# Designing a minibinder against ribosome-recycling factor

A loop tyrosine, touched by both of the binder's contacting helices, marks this site on ribosome-recycling factor from Lactiplantibacillus plantarum.

Target sequence: MAITEPILKEAQERMKKAEAALQRELGNIRAGRANASLLNRISADYYGAQTPLNQMAAITVPEPRVLMVTPFDKSALKEIEKAILASDLGISPANDGSAIRLVIPQLTEERRKELAKDVKAEGERAKVAVRNVRRDAMEALKKGHKDGQFTDDQLHQLEDQAQKLTDQAGKDVDAIVADKEKEILEG

Starting binder, 67 residues: SPEMEAGLLRYTQYTLRNFLAQLRAGADPETVRRNHERMAAHIRRKNLRVYRAILPGIREVEREIDQ

Co-folded model of the target and the binder:
């Protein structure tokens, strides 16, 4: 669907921003699964150079709740362990002399239900934002019609397009929520 | 392993660039010299192939210290 009307282009952009904000909010919810990105903010000392862990080690996920940190230089193991302990990650590293193993705690069933509820609430907030964008677009289209910018037929076509944008954004929100709920409930 | 050796190479090159950045930001040259020399000696003992590959960077840090 090719959108040429500035009012609808603005609506589409605002709806996409609502979807992006939803993804950011859901990204802040930890689902209890191992992910290399959990270590992105941690740096360790190497000969006086503060170095991000992802630069000084291979970070792998051998199991759903296990992170493995294998330094390219084993002499860095103790500094990496120290940096992990000093971080706000809250997970005690297990150092076997060659690599560091991190076990991500499994969420309790109660906690999973609480997080799933929070995810649904965030999805509903995103749908409210989408509906507000639709309302503003419809008002602007009707004002443009009253001001002589659109014929009756053009107004109907533009309103249909606005509704289709809204329907698609709603589907996008539902998919984002469903994916995060699945991650939480199956993790 | 080749992957671990490649990682070590990239990592030590990063460290050498960091030493240069520290010097250019006004860090104490003698502190950087000690750390740089300790790292270079360690890499020479650990992996001579990597040491030879980073030697130009080692010389660049030495020149920067001597300025």
């Amino acid at each position: 669907m090719a959108i040429t009307e500035p009012i609808l282009k603005e609506a589409q952009e605002r709806m996409k921003k609502a979807e992006a904000a939803l993804q950011r909010e859901l990204g802040n919810i930890r689902a209890g699964r191992a992910n290399a990105s959990l270590l992105n903010r941690i740096s360790a000392d190497y000969y006086g150079a503060q170095t991000p862990l992802n630069q000084m080690a291979a970070i792998t996920v051998p199991e759903p709740r296990v992170l493995m940190v294998t330094p390219f230089d084993k002499s860095a193991l103790k500094e990496i362990e120290k940096a992990i302990l000093a971080s706000d990650l809250g997970i005690s590293p297990a150092n076997d002399g060659s690599a560091i193993r991190l076990v991500i705690p499994q969420l309790t069933e109660e906690r999973r239900k609480e997080l799933a509820k929070d995810v649904k609430a965030e999805g509903e907030r995103a749908k409210v934002a989408v509906r507000n964008v639709r309302r503003d677009a419809m008002e602007a289209l009707k004002k443009g019609h009253k001001d002589g910018q659109f014929t009756d037929d053009q107004l109907h076509q533009l309103e249909d397009q606005a509704q289709k944008l809204t329907d698609q954004a709603g589907k996008d929100v539902d998919a984002i929520v469903a994916d995060k709920e699945k991650e939480i409930l199956e993790g | 392993s080749p992957e671990m050796e490649a990682g070590l190479l990239r990592y030590t090159q990063y460290t050498l660039r960091n030493f240069l950045a520290q010097l250019r930001a006004g860090a104490d040259p003698e502190t950087v010299r000690r750390n740089h020399e300790r790292m270079a000696a360690h890499i020479r003992r650990k992996n001579l192939r990597v040491y030879r590959a980073i030697l130009p960077g080692i010389r660049e840090v030495e020149r920067e210290i001597d300025q």

That tyrosine is the target's Tyr47. The binder's first helix also lies against target Tyr46, Met56 and Phe72, while its second reaches the polar Asp73 and Ser75. All structures and binding effects here are computed, not measured.

Each mutant is made from, and compared with, the working design, meaning the best so far.

## Glutamine 22 to methionine

Problem: Binder Gln22, on the first helix, hydrogen-bonds to the backbone of target Gly48. How does methionine compare?

Solution: It is predicted to bind worse. Met22 rests against target Ala49 instead; a nonpolar side chain may be a poor neighbour for the loop's polar backbone.

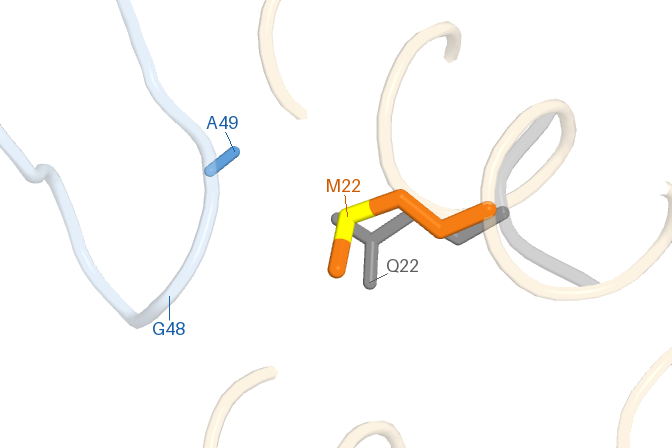
Glutamine 22 to methionine, with the old side chain gray, the new one orange, and target Gly48 and Ala49 blue. Only one of the repeated predictions is pictured each time, with dashes for its possible hydrogen bonds; only those that persist from model to model count as bonds in the text.

## Arginine 10 to glutamine

Problem: Binder Arg10, on the first helix, only grazes target Phe72. What does glutamine do here?

Solution: Predicted affinity is about the same, and arginine stays. Gln10 makes no lasting target contact, suggesting that the original touch matters little.

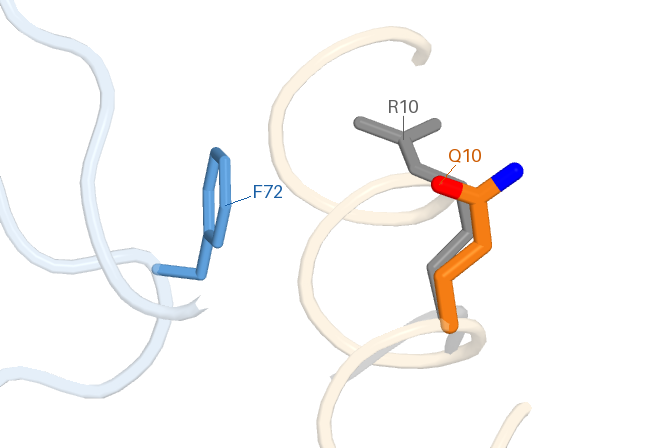
Arginine 10 to glutamine, with target Phe72.

## Lysine 46 to leucine

Problem: Binder Lys46, on the second helix, lies against target Asp73. What happens with leucine?

Solution: The change is expected to enhance affinity and enters the working design. Leu46 also meets Asp73. A less flexible, helix-friendly side chain may serve better here than a complementary charge.

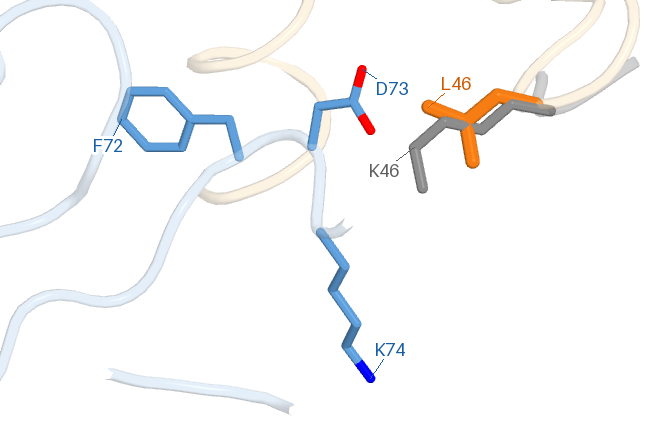
Lysine 46 to leucine, with target Phe72, Asp73 and Lys74.

## Asparagine 35 to arginine

Problem: Binder Asn35, on the second helix, touches target Tyr47. How does arginine fare?

Solution: The predicted effect is neutral, so asparagine remains. Arg35 reaches target Tyr47 and Gly48, and binder Tyr14 picks up target Gln55, but these added contacts bring no evident benefit.

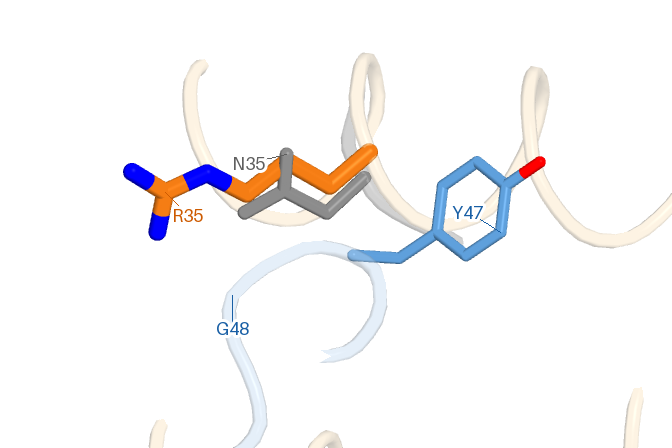
Asparagine 35 to arginine, with target Tyr47 and Gly48.

## Asparagine 35 to tyrosine

Problem: What if tyrosine replaces binder Asn35 beside target Tyr47?

Solution: The result is a predicted loss. Tyr35 contacts target Tyr47 and Gly48, and binder Tyr14 again meets target Gln55. These are the same partners as with arginine, so contacts alone do not explain the difference.

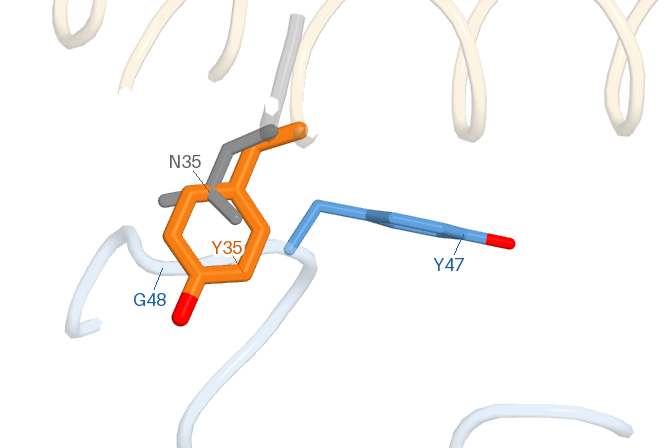
Asparagine 35 to tyrosine, with target Tyr47 and Gly48.

## Tyrosine 11 to glutamate

Problem: Binder Tyr11, on the first helix, sits among target Tyr46, Thr51, Gln55, Met56 and Phe72. What follows from glutamate?

Solution: This mutant is predicted to bind far worse. It cannot be placed reliably on the target, probably because burying a charge against this largely nonpolar patch is costly.

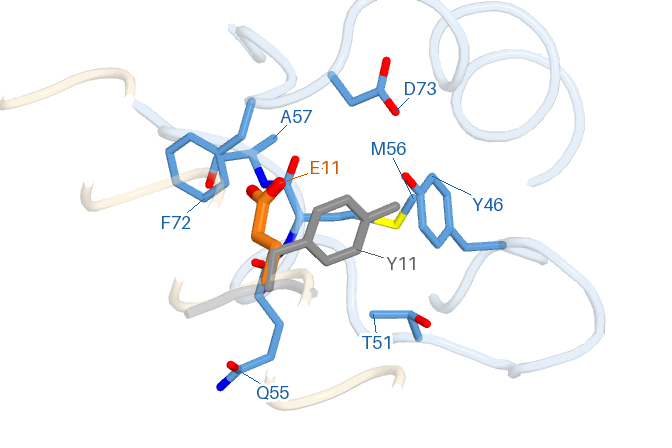
Tyrosine 11 to glutamate, overlaid on the working design's pose, with target residues including Tyr46, Met56 and Phe72.

## Leucine 46 to arginine

Problem: Binder Leu46 rests on target Asp73. How does arginine compare?

Solution: The predicted effect is negative. Despite its opposite charge, Arg46 holds no steady contact with Asp73 or any other target residue. Its long, flexible side chain may prefer solvent.

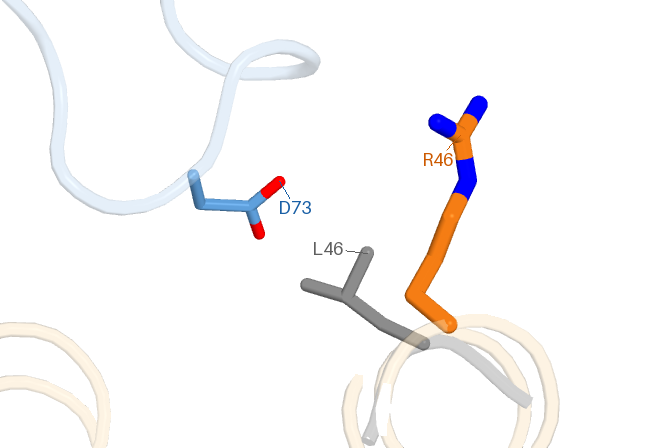
Leucine 46 to arginine, with target Asp73.

## Arginine 10 to serine

Problem: Binder Arg10 brushes target Phe72. What does the much smaller serine do?

Solution: Expected affinity hardly moves, and arginine is retained. Ser10 has no stable target contact, while binder Tyr14 gains one with target Gln55. Position 10 appears peripheral.

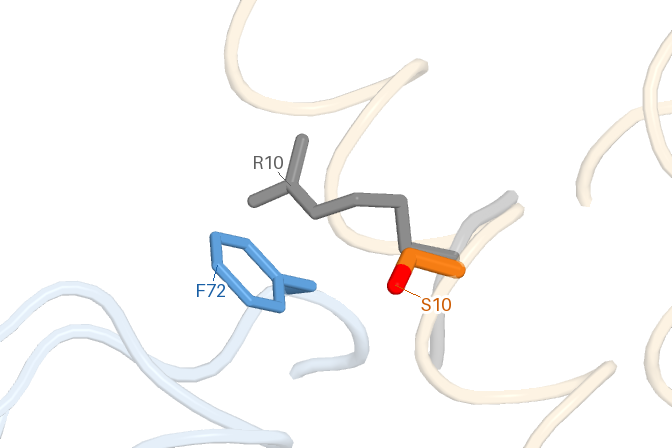
Arginine 10 to serine, with target Phe72.

## Histidine 36 to leucine

Problem: Binder His36, on the second helix, has no persistent target contact. What is the effect of leucine?

Solution: The mutant is predicted to bind about equally well and is not adopted. Leu36 likewise stays off the target, which probably explains the result, although binder Asn35 gains a hydrogen bond to the backbone of target Tyr47.

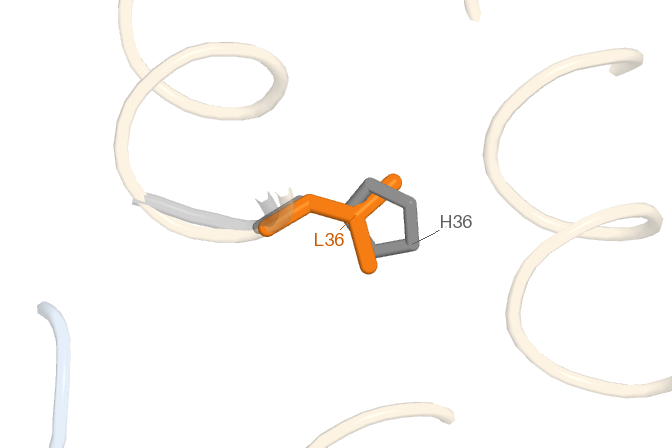
Histidine 36 to leucine, with no target residue near enough to draw.

## Histidine 42 to glutamine

Problem: Binder His42, on the second helix, lies against target Tyr47 and Asp73 and hydrogen-bonds to Asp73 and Ser75. How does glutamine fare?

Solution: A large predicted loss follows. Gln42 touches all three residues and keeps the bond to Asp73, but loses the one to Ser75. Histidine's rigid ring probably positions its nitrogens to bridge both partners.

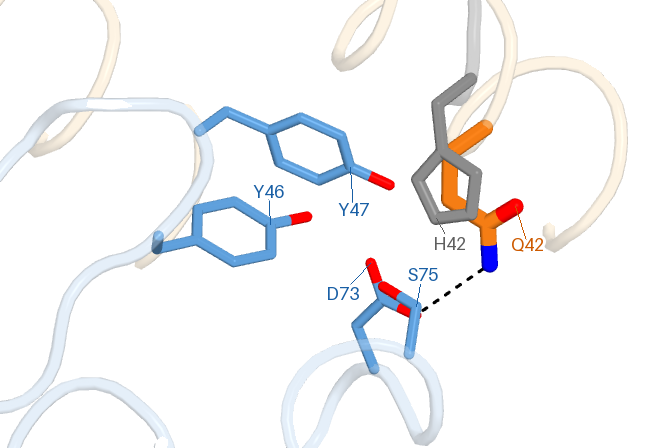
Histidine 42 to glutamine, with target Tyr46, Tyr47, Asp73 and Ser75.

## Asparagine 35 to glutamate

Problem: Binder Asn35 leans on target Tyr47. What happens with glutamate?

Solution: The change is expected to reduce affinity sharply. Glu35 only skims Tyr47. A negative charge may be unwelcome beside the aromatic ring and the loop's backbone carbonyls.

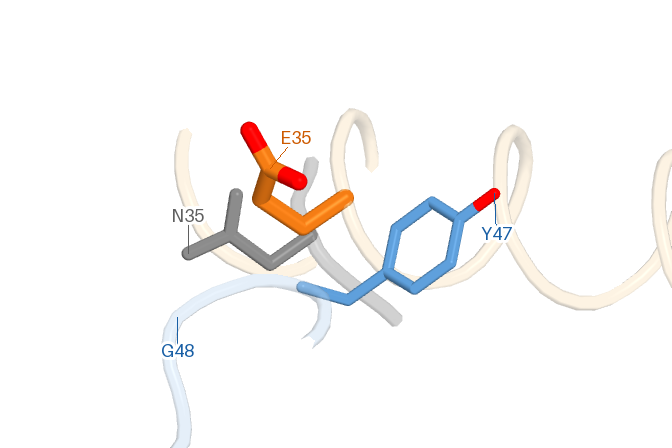
Asparagine 35 to glutamate, with target Tyr47 and Gly48.

## Glycine 7 to serine

Problem: Binder Gly7, on the first helix, makes marginal contact with target Phe72. What does serine bring?

Solution: It brings a predicted loss. Ser7 now presses against Phe72, perhaps crowding the ring or placing a hydroxyl where it lacks a partner.

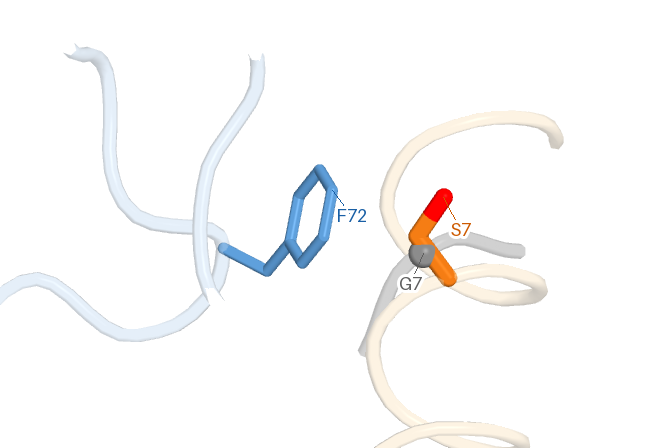
Glycine 7 to serine, with target Phe72.

## Asparagine 35 to lysine

Problem: How does lysine perform in place of binder Asn35, next to target Tyr47?

Solution: The mutant is predicted to bind worse. Lys35 touches target Tyr47 and Gly48, as arginine does. Positive charge alone seems insufficient; the flat, hydrogen-donating ends of asparagine and arginine may suit this loop better.

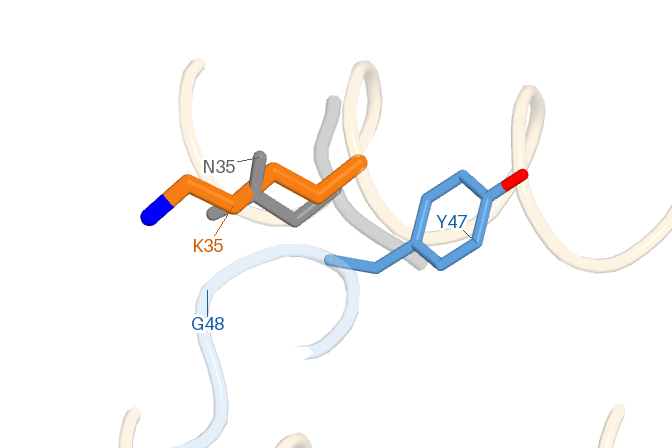
Asparagine 35 to lysine, with target Tyr47 and Gly48.

## Tyrosine 11 to leucine

Problem: Binder Tyr11 contacts target Tyr46, Thr51, Gln55, Met56 and Phe72. What follows from leucine?

Solution: The predicted effect is positive, and Leu11 joins Leu46 in the working design. Its contacts narrow to target Tyr46 and Met56, while binder Met4 gains target Thr70. A compact hydrophobic side chain probably fits this patch more comfortably, even with fewer partners.

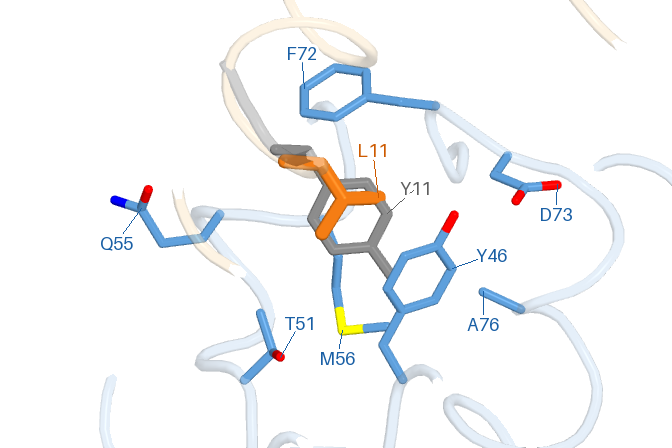
Tyrosine 11 to leucine, with target residues including Tyr46, Met56 and Phe72.

## Glutamine 22 to glutamate

Problem: Binder Gln22 hydrogen-bonds to the backbone of target Gly48. How does glutamate compare?

Solution: Predicted affinity is essentially unchanged, and glutamine stays. Glu22 loses the bond and scarcely reaches Gly48. Given the methionine result, polarity may matter more here than that particular bond.

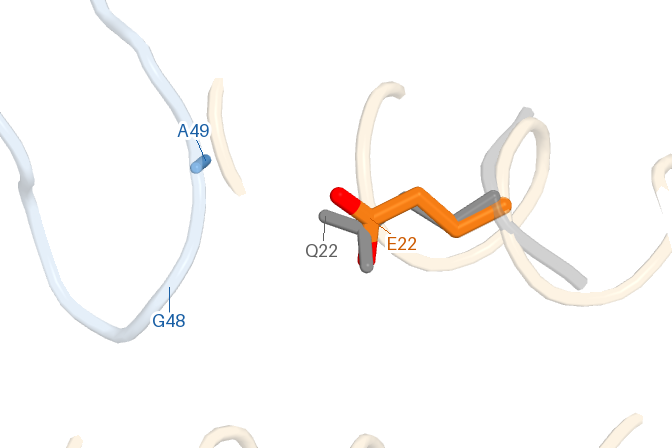
Glutamine 22 to glutamate, with target Gly48 and Ala49.

## Leucine 46 to isoleucine

Problem: Binder Leu46 sits against target Asp73. What does its isomer, isoleucine, do?

Solution: Neither gain nor loss is predicted, so leucine remains. Ile46 touches Asp73 only lightly, suggesting that aliphatic character counts for more than close contact.

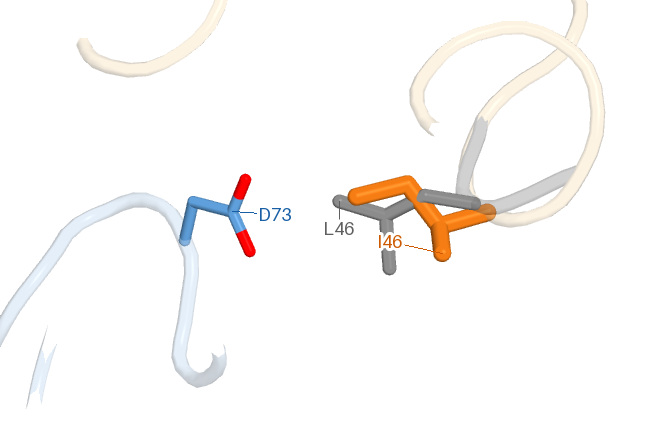
Leucine 46 to isoleucine, with target Asp73.

## The resulting design

The best design carries two changes, lysine 46 to leucine and tyrosine 11 to leucine. It is predicted to bind far better than the starting binder, with a confidently modelled interface.

Final sequence: SPEMEAGLLRLTQYTLRNFLAQLRAGADPETVRRNHERMAAHIRRLNLRVYRAILPGIREVEREIDQ

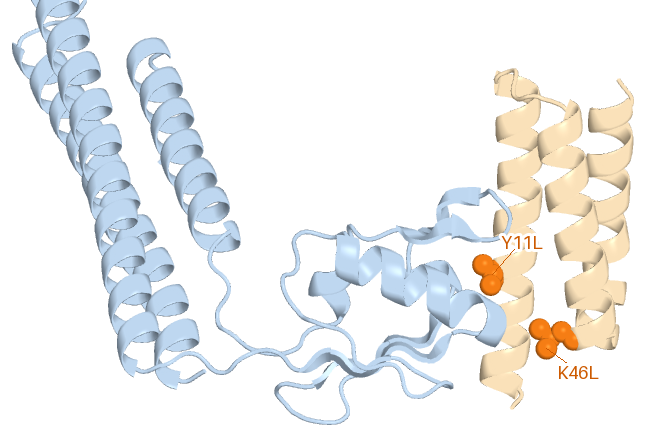
The final complex, with the target pale blue, the binder pale orange, and the changed side chains, Leu11 and Leu46, as orange spheres.

## What this target wants

On the binder's first helix, the predictions favor nonpolar side chains against the target's hydrophobic patch: leucine at position 11 for target Tyr46 and Met56, with the unvaried Met4 and Leu8 covering target Phe72. Nearby, glycine is preferred to serine at binder position 7. Further along, position 22 does better with a polar residue than with methionine.

On the second helix, they favor histidine at 42, bridging target Asp73 and Ser75, and leucine or isoleucine at 46. Target Tyr47 is surrounded by binder Phe19, Asn35, Arg38, Met39 and His42, with asparagine or arginine preferred at 35. Binder positions 10 and 36 tolerate the changes tried.

The predictions argue most strongly against glutamate at binder positions 11 or 35 and glutamine at 42. They also disfavor tyrosine or lysine at 35, and a positive charge at 46, despite the target's neighbouring aspartate.